The target is a DUF3194 domain-containing protein from a Thermoprotei archaeon.

Target sequence: MKARNIEEALRRVQEEVIAYITKLVPPEELLDVNVSLQFDQGVLDVDVEVRLHEASFRNPMPIARRAVEYAIKLFESLWGGGIEGSRALNSREESP

Starting nanobody, numbered sequentially rather than by an antibody scheme: QVQLQESGGGLVQAGSSLRLACAATGSLSDIRFMGWYRQAPGKQRGMVAIIFADGDAAYADSVKGRFTISRDNAKNTVYLQMNSLKPEDTATYYCHADRVSVDIDLDEDWDYWGQGTQVTVSS

The predicted pose of the binder on its target:
Amino acid sequence: MKARNIEEALRRVQEEVIAYITKLVPPEELLDVNVSLQFDQGVLDVDVEVRLHEASFRNPMPIARRAVEYAIKLFESLWGGGIEGSRALNSREESP
Amino acid sequence: QVQLQESGGGLVQAGSSLRLACAATGSLSDIRFMGWYRQAPGKQRGMVAIIFADGDAAYADSVKGRFTISRDNAKNTVYLQMNSLKPEDTATYYCHADRVSVDIDLDEDWDYWGQGTQVTVSS
């Protein structure tokens, strides 16, 4: 059994994914970023929410999807292989 | 494209130290972290140490307290200081870089690997 602190690994992944998203979106367009990770019974659940300012013309869905892909890849690097299942939730608030 | 060049491997006796270096060249702006992996014959490649852009590091349990990863940003070089080497540390050591483009439409590789450097520890 690994004695590593899973909570530290998940927190590091969360921090890195948030940092990545903030490179993809200019700060004036970004209202909120929410990255939630849970690892239970060999299954990683990933929830990324990207909310953009109403004046933004960007589509947050591809950004959130990319962030989920990166979260999974980074977690595999830090924790090792054998991850089963993952889930992404995309939500956005946008007023043209 | 990222190119990685390892150096510093060799044959040493148990208890000795070695320092590996990995110099990175190419398109370095999107590198998120670099690290070292190792693979012994008949085993899967496993993580040894990772260093993030902010200098924080993560280690495999088997090397904690003996190995130290560090980075020289001016030279774009990552080092692995390996102390108190044991025969079970014998492996090919690979430098790794994780690169993720800020252009989400690009379909580029995320993982870049060196060719490996052999470390052999005799009793």

All structures and binding effects here are computed predictions, not experimental measurements.

## Candidate 1: F52L/D56I

With F52L/D56I present, the binder's hold on the target was predicted to loosen. In CDR2, F52 had packed against target R12, E16, L74 and L78, while D56 formed a salt bridge with R12. The variant had no reliable modelled pose. Losing either the ring or the charge could have been responsible, and the starting design stayed in place.

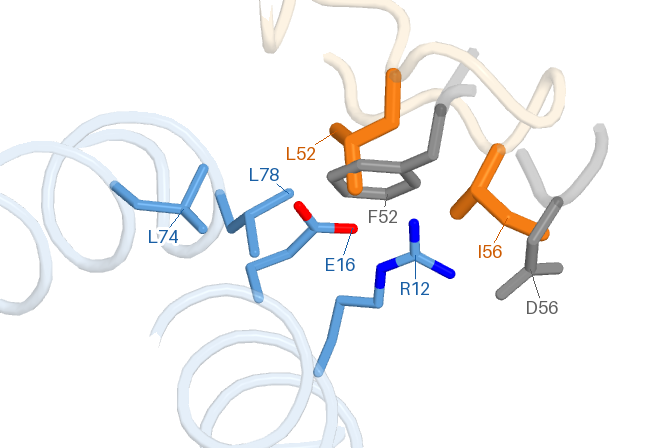
F52L/D56I near target R12, E16, L74 and L78, with old side chains gray, new ones orange and target residues blue. Each close-up shows one of several predicted models, with close polar atoms joined by dashes; the text counts only contacts that most of the models share.

## Candidate 2: A58Q

Benchmarked against the starting design, A58Q ranked about equally for predicted binding. This CDR2 alanine only grazed target L78. The longer glutamine packed against it, as did binder I50, but the added contact brought no clear benefit and the mutation was not kept.

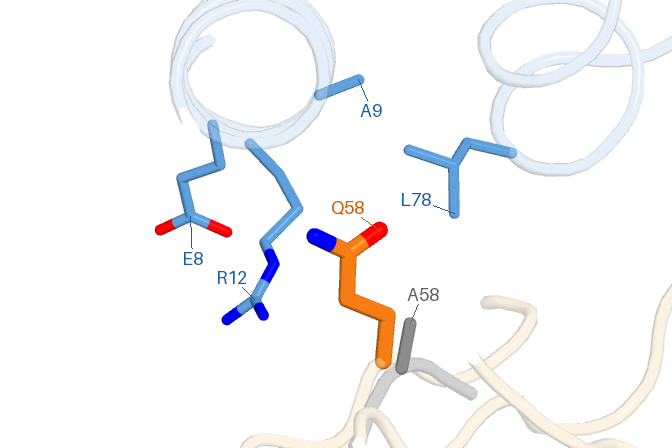
A58Q with target E8, A9, R12 and L78.

## Candidate 3: I104F/L106F

I104F/L106F left predicted affinity essentially unchanged. In CDR3, I104 had touched target L24, P62, I63 and R66, of which F104 retained L24 and I63. L106 had hardly reached R66, whereas F106 packed against P62 and R66 and made a backbone hydrogen bond to R66. The pose shifted, and gains and losses may have cancelled. Neither mutation was kept.

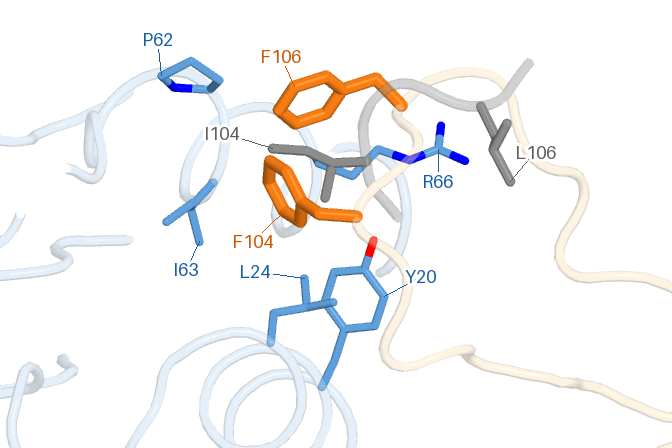
I104F/L106F with target Y20, L24, P62, I63 and R66.

## Candidate 4: F33Y

Bearing F33Y, the binder was predicted to bind much more strongly, and this became the best design so far. The CDR1 ring stayed on target L74 but left S77, where binder M47 replaced I50. Binder D98 gained packing with target Y70, and V100 with K23. Binder R32 lost its packing on Y70 but also moved away from the like-charged K23.

Tyrosine adds only a hydroxyl, and no new hydrogen bond appeared with it here, so the benefit may have come from this wider resettling.

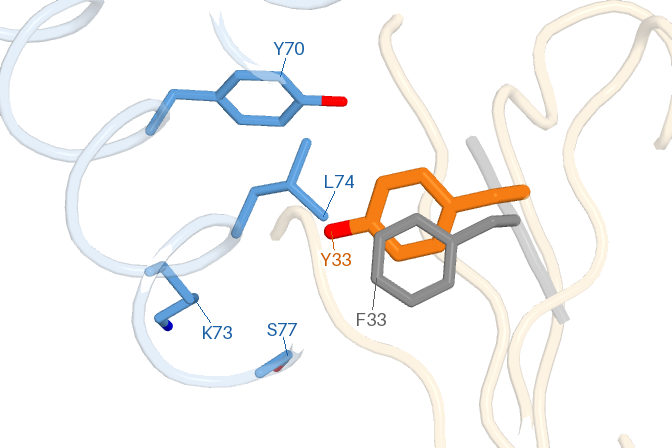
F33Y with target Y70, K73, L74 and S77.

## Candidate 5: I104V/L106E

For I104V/L106E, predicted binding worsened sharply, and the pair was dropped. In the F33Y design, binder I104 lay against target L24 and R58, while L106 packed on P62 and R66 and hydrogen-bonded to R66 through the backbone. V104 took over those L106 contacts and left R58. E106 scarcely reached R66 despite its complementary charge, and binder W110 lost its hydrogen bond to target Y20. The CDR3 loop seemed to sit less well, though neither mutation could be singled out.

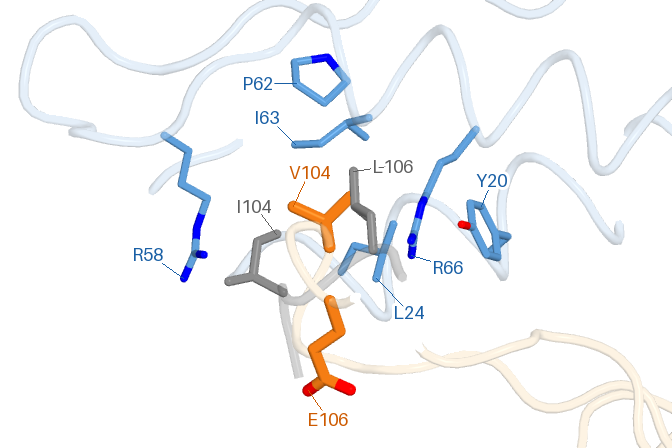
I104V/L106E with target Y20, L24, R58, P62, I63 and R66.

## Candidate 6: D56L/A58S

Once D56L/A58S was introduced, the modelled hold on the target loosened greatly. In CDR2, L56 merely packed against target R12 where aspartate had formed a salt bridge, and S58 grazed L78 as alanine had. Binder Y33 gained a hydrogen bond to target S77, but several changes seen with F33Y reversed, including R32's retreat from K23. The lost charge pairing was the likelier cause, although it was not tested alone. The pair was discarded.

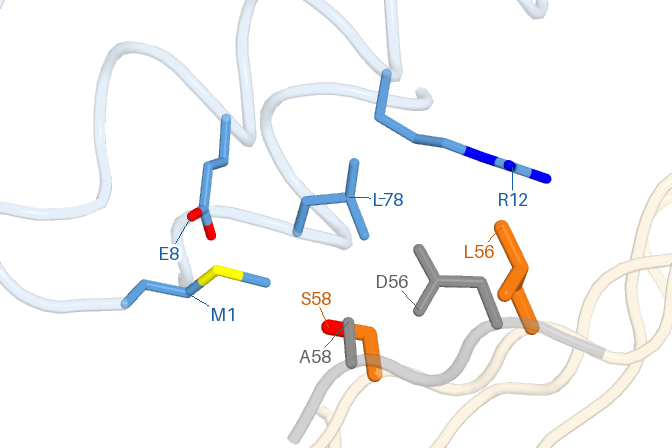
D56L/A58S with target M1, E8, R12 and L78.

## Candidate 7: F52M

Against the best design so far, F52M ranked far lower for predicted binding and was set aside. Without the phenylalanine packing against target R12, E16, L74 and L78, no dependable pose emerged. Methionine is hydrophobic too, so this single mutation suggested that the site needed the shape of a flat, rigid ring as well.

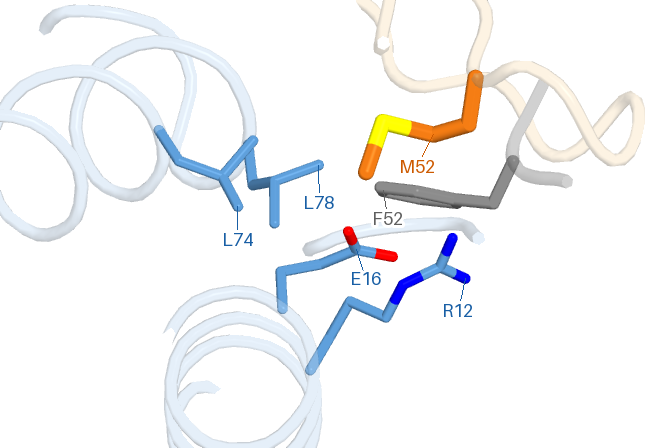
F52M with target R12, E16, L74 and L78.

## Candidate 8: F52W/L106V

F52W/L106V lowered predicted affinity and was not kept. Tryptophan reached the same target residues as F52, and binder framework residue Y37 gained a hydrogen bond to the backbone of target S77. In CDR3, however, V106 had no stable contact, giving up leucine's interactions with P62 and R66. A larger ring was evidently compatible with docking, but its effect could not be separated from that of shortening residue 106.

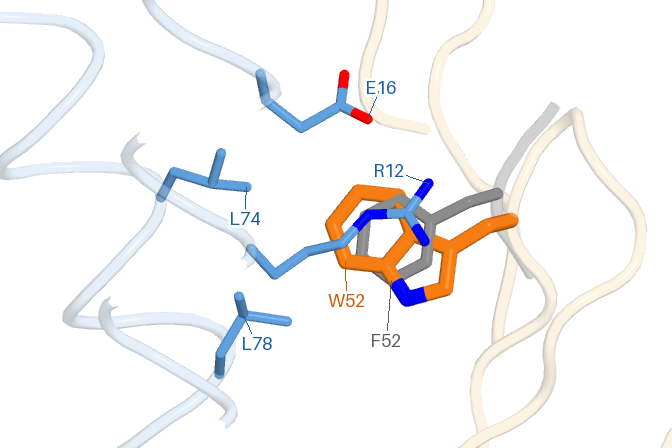
F52W with target R12, E16, L74 and L78.

## Candidate 9: V100L

Carrying V100L, the binder was expected to bind less strongly, so valine stayed. This CDR3 residue had packed against target Y20, K23 and Y70. Leucine kept the tyrosines but lost K23, suggesting that the compact, beta-branched valine fitted this spot better than a longer side chain.

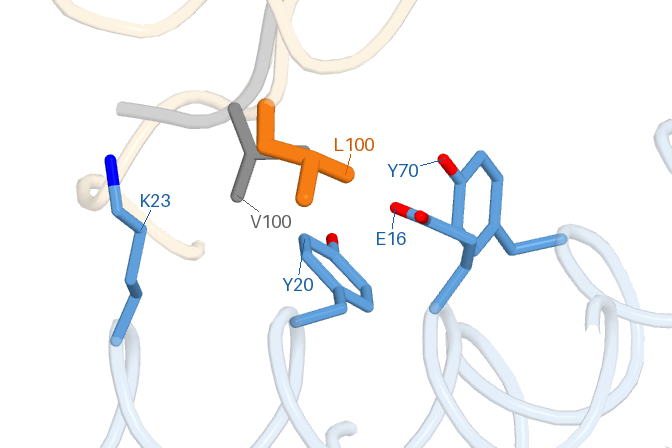
V100L with target E16, Y20, K23 and Y70.

## Candidate 10: D111N

With D111N, computed binding fell steeply, and the mutation was dropped. In CDR3, asparagine still packed against target K73, but a neutral hydrogen bond replaced the salt bridge. Binder I104 gained a backbone hydrogen bond to R66, while D98 lost its hydrogen bond and packing with Y70, and W110 its hydrogen bond to Y20. The charge pair probably helped position neighboring parts of the loop.

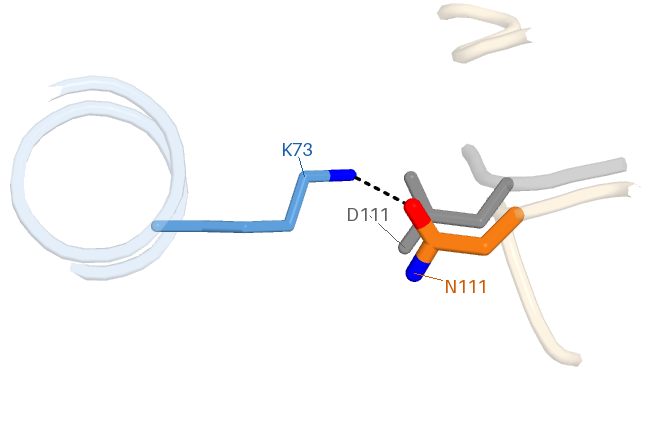
D111N with target K73.

## Candidate 11: D54G/L106K

With D54G/L106K in place, the binder's grip was predicted to weaken greatly, and neither mutation was retained. Glycine removed a CDR2 salt bridge to target R12. In CDR3, K106 gave up leucine's hold on P62 and R66 and only brushed R66, whose positive charge would tend to repel it. Binder F52 also left target L78, and D98 let go of Y70. Either mutation could have contributed.

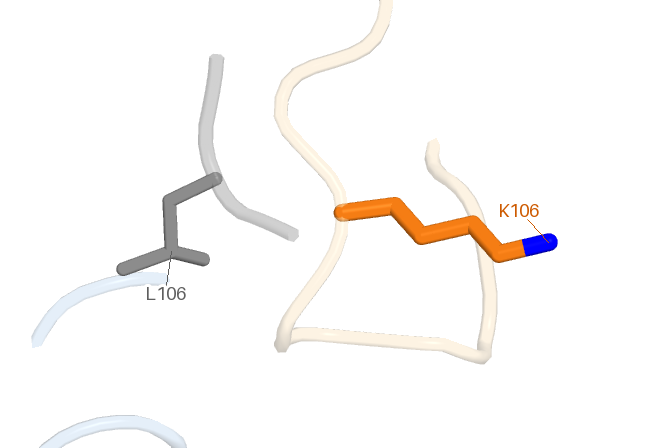
L106K, with the old binder laid onto the new pose and no target residue close enough to draw.

## Candidate 12: R32V/W110Y

Compared with the best design so far, R32V/W110Y ranked far lower for predicted binding and was discarded. R32 in CDR1 had formed a salt bridge with target E16. W110 in CDR3 had spread across Y20, R66, E69, Y70 and K73 and hydrogen-bonded to Y20. Valine cannot pair with a charge and tyrosine offers less surface, which together may explain why no convincing pose was found.

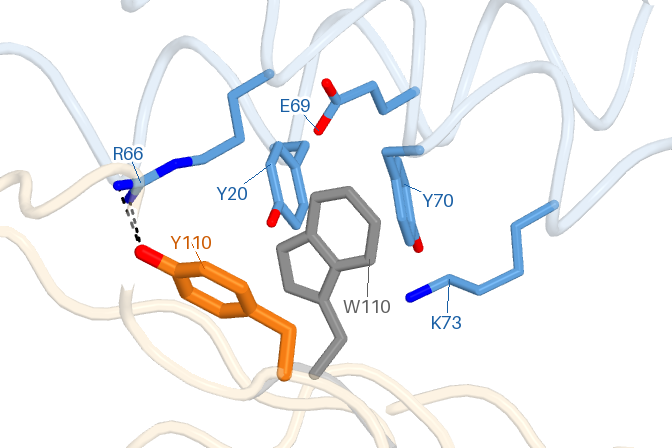
W110Y with target Y20, R66, E69, Y70 and K73.

## Candidate 13: R32Y/L106Y

R32Y/L106Y cut predicted affinity sharply and was not carried forward. It removed the positive charge facing target E16 and put a bulkier ring where leucine had met P62 and R66. The pose was too uncertain to show new contacts. Candidate 3 had tolerated a ring at 106 in a different background, which pointed tentatively to R32Y as the greater problem.

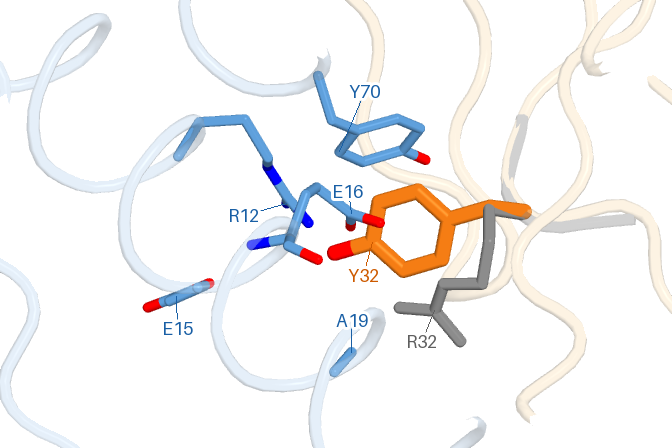
R32Y, with the variant laid onto the earlier design's pose, near target R12, E15, E16, A19 and Y70.

## Candidate 14: F52G

Bearing F52G, the binder was predicted to bind far less strongly, so phenylalanine stayed. Glycine left no side chain to pack against target R12, E16, L74 and L78, and may also have made CDR2 more flexible. As with methionine, there was no trustworthy pose, consistent with the ring serving as an anchor.

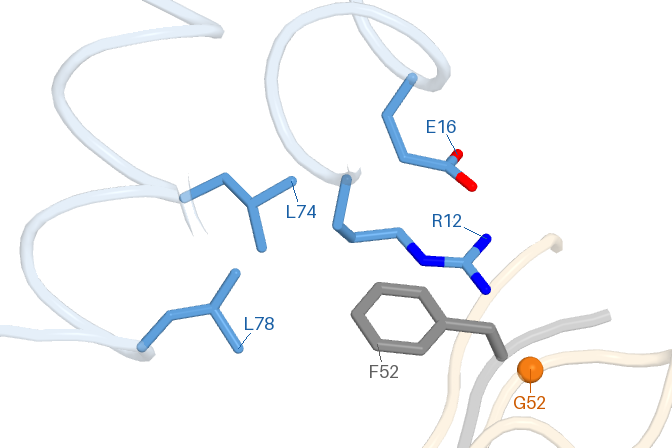
F52G, with the variant laid onto the earlier design's pose, near target R12, E16, L74 and L78.

## Candidate 15: D111E

For D111E, modelled binding worsened greatly, and aspartate was retained. Glutamate preserved both the packing and the salt bridge with target K73. Yet the hydrogen bonds from binder D98 to Y70 and from W110 to Y20 disappeared, just as with D111N. Charge alone was apparently insufficient, and the extra methylene may have nudged CDR3 out of alignment.

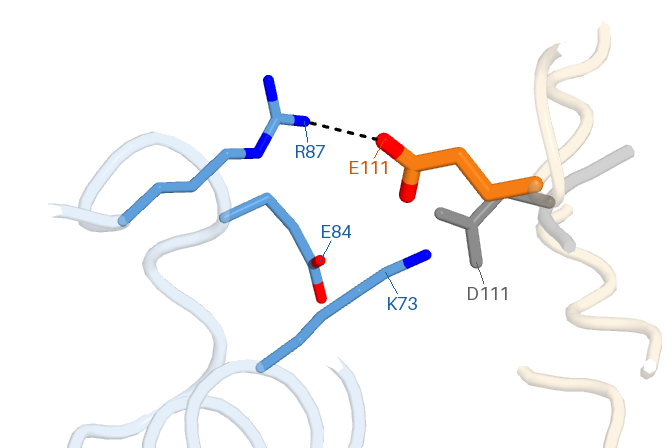
D111E with target K73, E84 and R87.

## Candidate 16: D30Y/F52L

When D30Y/F52L was present, the predicted hold on the target was much weaker, and the pair was dropped. Tyrosine removed the salt bridge from CDR1 residue D30 to target K23, while leucine replaced the ring lying against R12, E16, L74 and L78. No reliable pose resulted. Earlier losses of that ring had done the same, so little could be inferred about Y30.

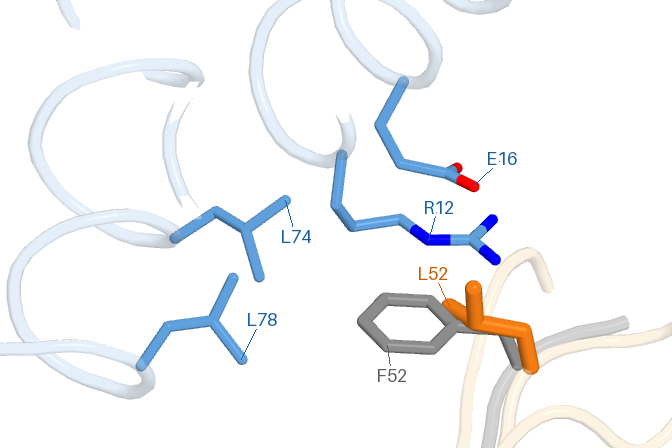
F52L, with the variant laid onto the earlier design's pose, near target R12, E16, L74 and L78.

## Candidate 17: D30N/D54I

Measured in silico against the best design so far, D30N/D54I ranked far lower for predicted binding and was set aside. The binder's salt bridges from D30 to target K23 and from D54 to R12 vanished, and neither replacement made a lasting contact. Binder R32 also left E16 and approached the like-charged K73, while F52 lost L78 and D98 lost its hydrogen bond to Y70. The disruption thus spread well beyond the mutated positions.

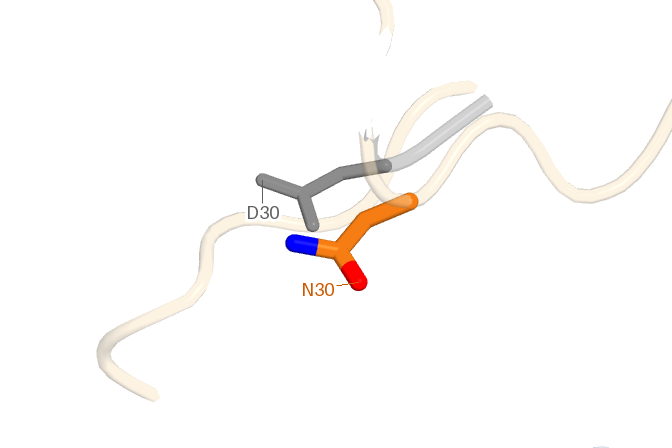
D30N, with the old binder laid onto the new pose and no target residue close enough to draw.

## Candidate 18: D30N/I104L

D30N/I104L raised predicted affinity, and both mutations joined F33Y in the best design so far. In CDR1, N30 replaced the salt bridge to target K23 with a hydrogen bond. In CDR3, L104 kept L24 and R58 and added I63. Better hydrophobic packing was a plausible explanation, though neither mutation was tested alone. Since D30N was tolerated here, D54I looked the likelier source of trouble in candidate 17.

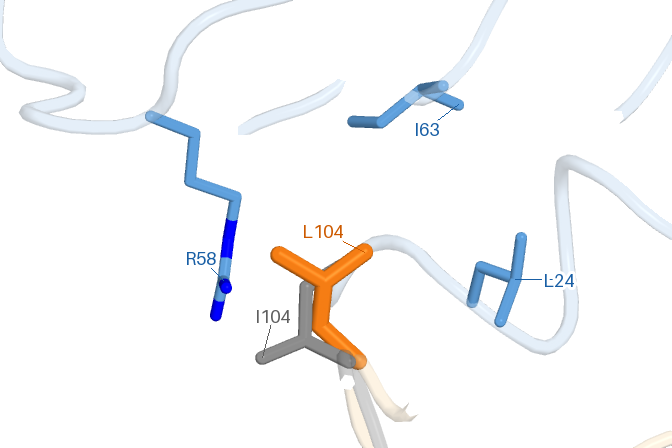
I104L with target L24, R58 and I63.

## Candidate 19: R32G/F52L

Carrying R32G/F52L, the binder was expected to bind far less strongly, and the pair was not kept. It removed both the CDR1 salt bridge to target E16 and the CDR2 ring packed against R12, E16, L74 and L78. No credible pose remained, as in every earlier candidate that replaced R32 or made residue 52 nonaromatic.

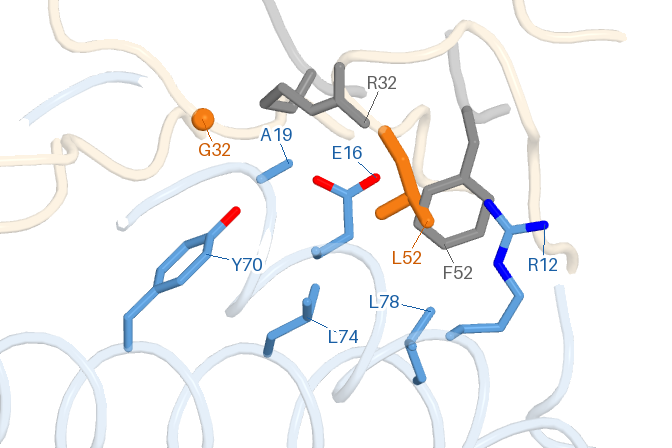
R32G/F52L with target R12, E16, A19, Y70, L74 and L78.

## What the target wants from a binder

The best design overall was candidate 18, carrying D30N/F33Y/I104L. Its predicted binding was far better than that of the starting nanobody, with moderate confidence in the modelled interface.

Final sequence: QVQLQESGGGLVQAGSSLRLACAATGSLSNIRYMGWYRQAPGKQRGMVAIIFADGDAAYADSVKGRFTISRDNAKNTVYLQMNSLKPEDTATYYCHADRVSVDLDLDEDWDYWGQGTQVTVSS

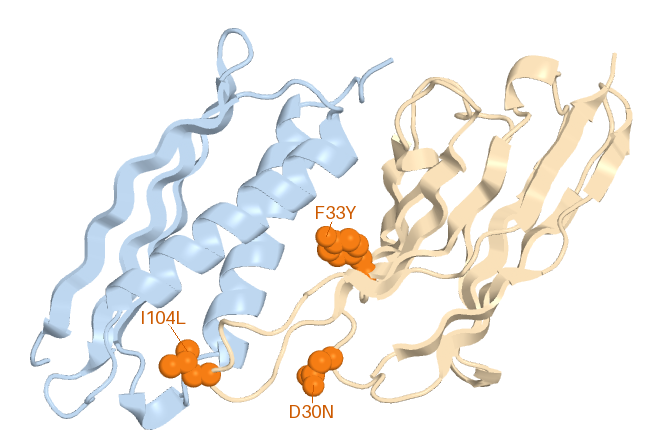
The final complex, with the target pale blue, the binder pale orange and side chains that differ from the start shown as orange spheres.

The predictions favored aromatic side chains against the target's helices. Binder F52 covered R12, E16, L74 and L78, and W110 lay across Y20, R66, E69, Y70 and K73. Tyrosine at 33 gave the only gain traceable to a single mutation, and in the final model it packed on L74 and hydrogen-bonded to K73.

Around these rings, the models favored complementary charges: binder D54 and D56 for target R12, R32 for E16, and D98 and D111 for K73. At 111, both the charge and the short reach of aspartate appeared to matter, whereas neutral asparagine at 30 sufficed opposite K23. In CDR3, the preferred hydrophobic residues were a compact valine at 100 and leucines at 104 and 106, the latter two covering target L24, R58, P62, I63 and R66.

The predictions argued most directly against nonaromatic replacements for F52, leucine at 100, and asparagine or glutamate at 111. Removing the charges at 32, 54 or 56, shrinking W110, and putting a short or charged residue at 106 also accompanied weaker predicted binding, though only in paired mutations.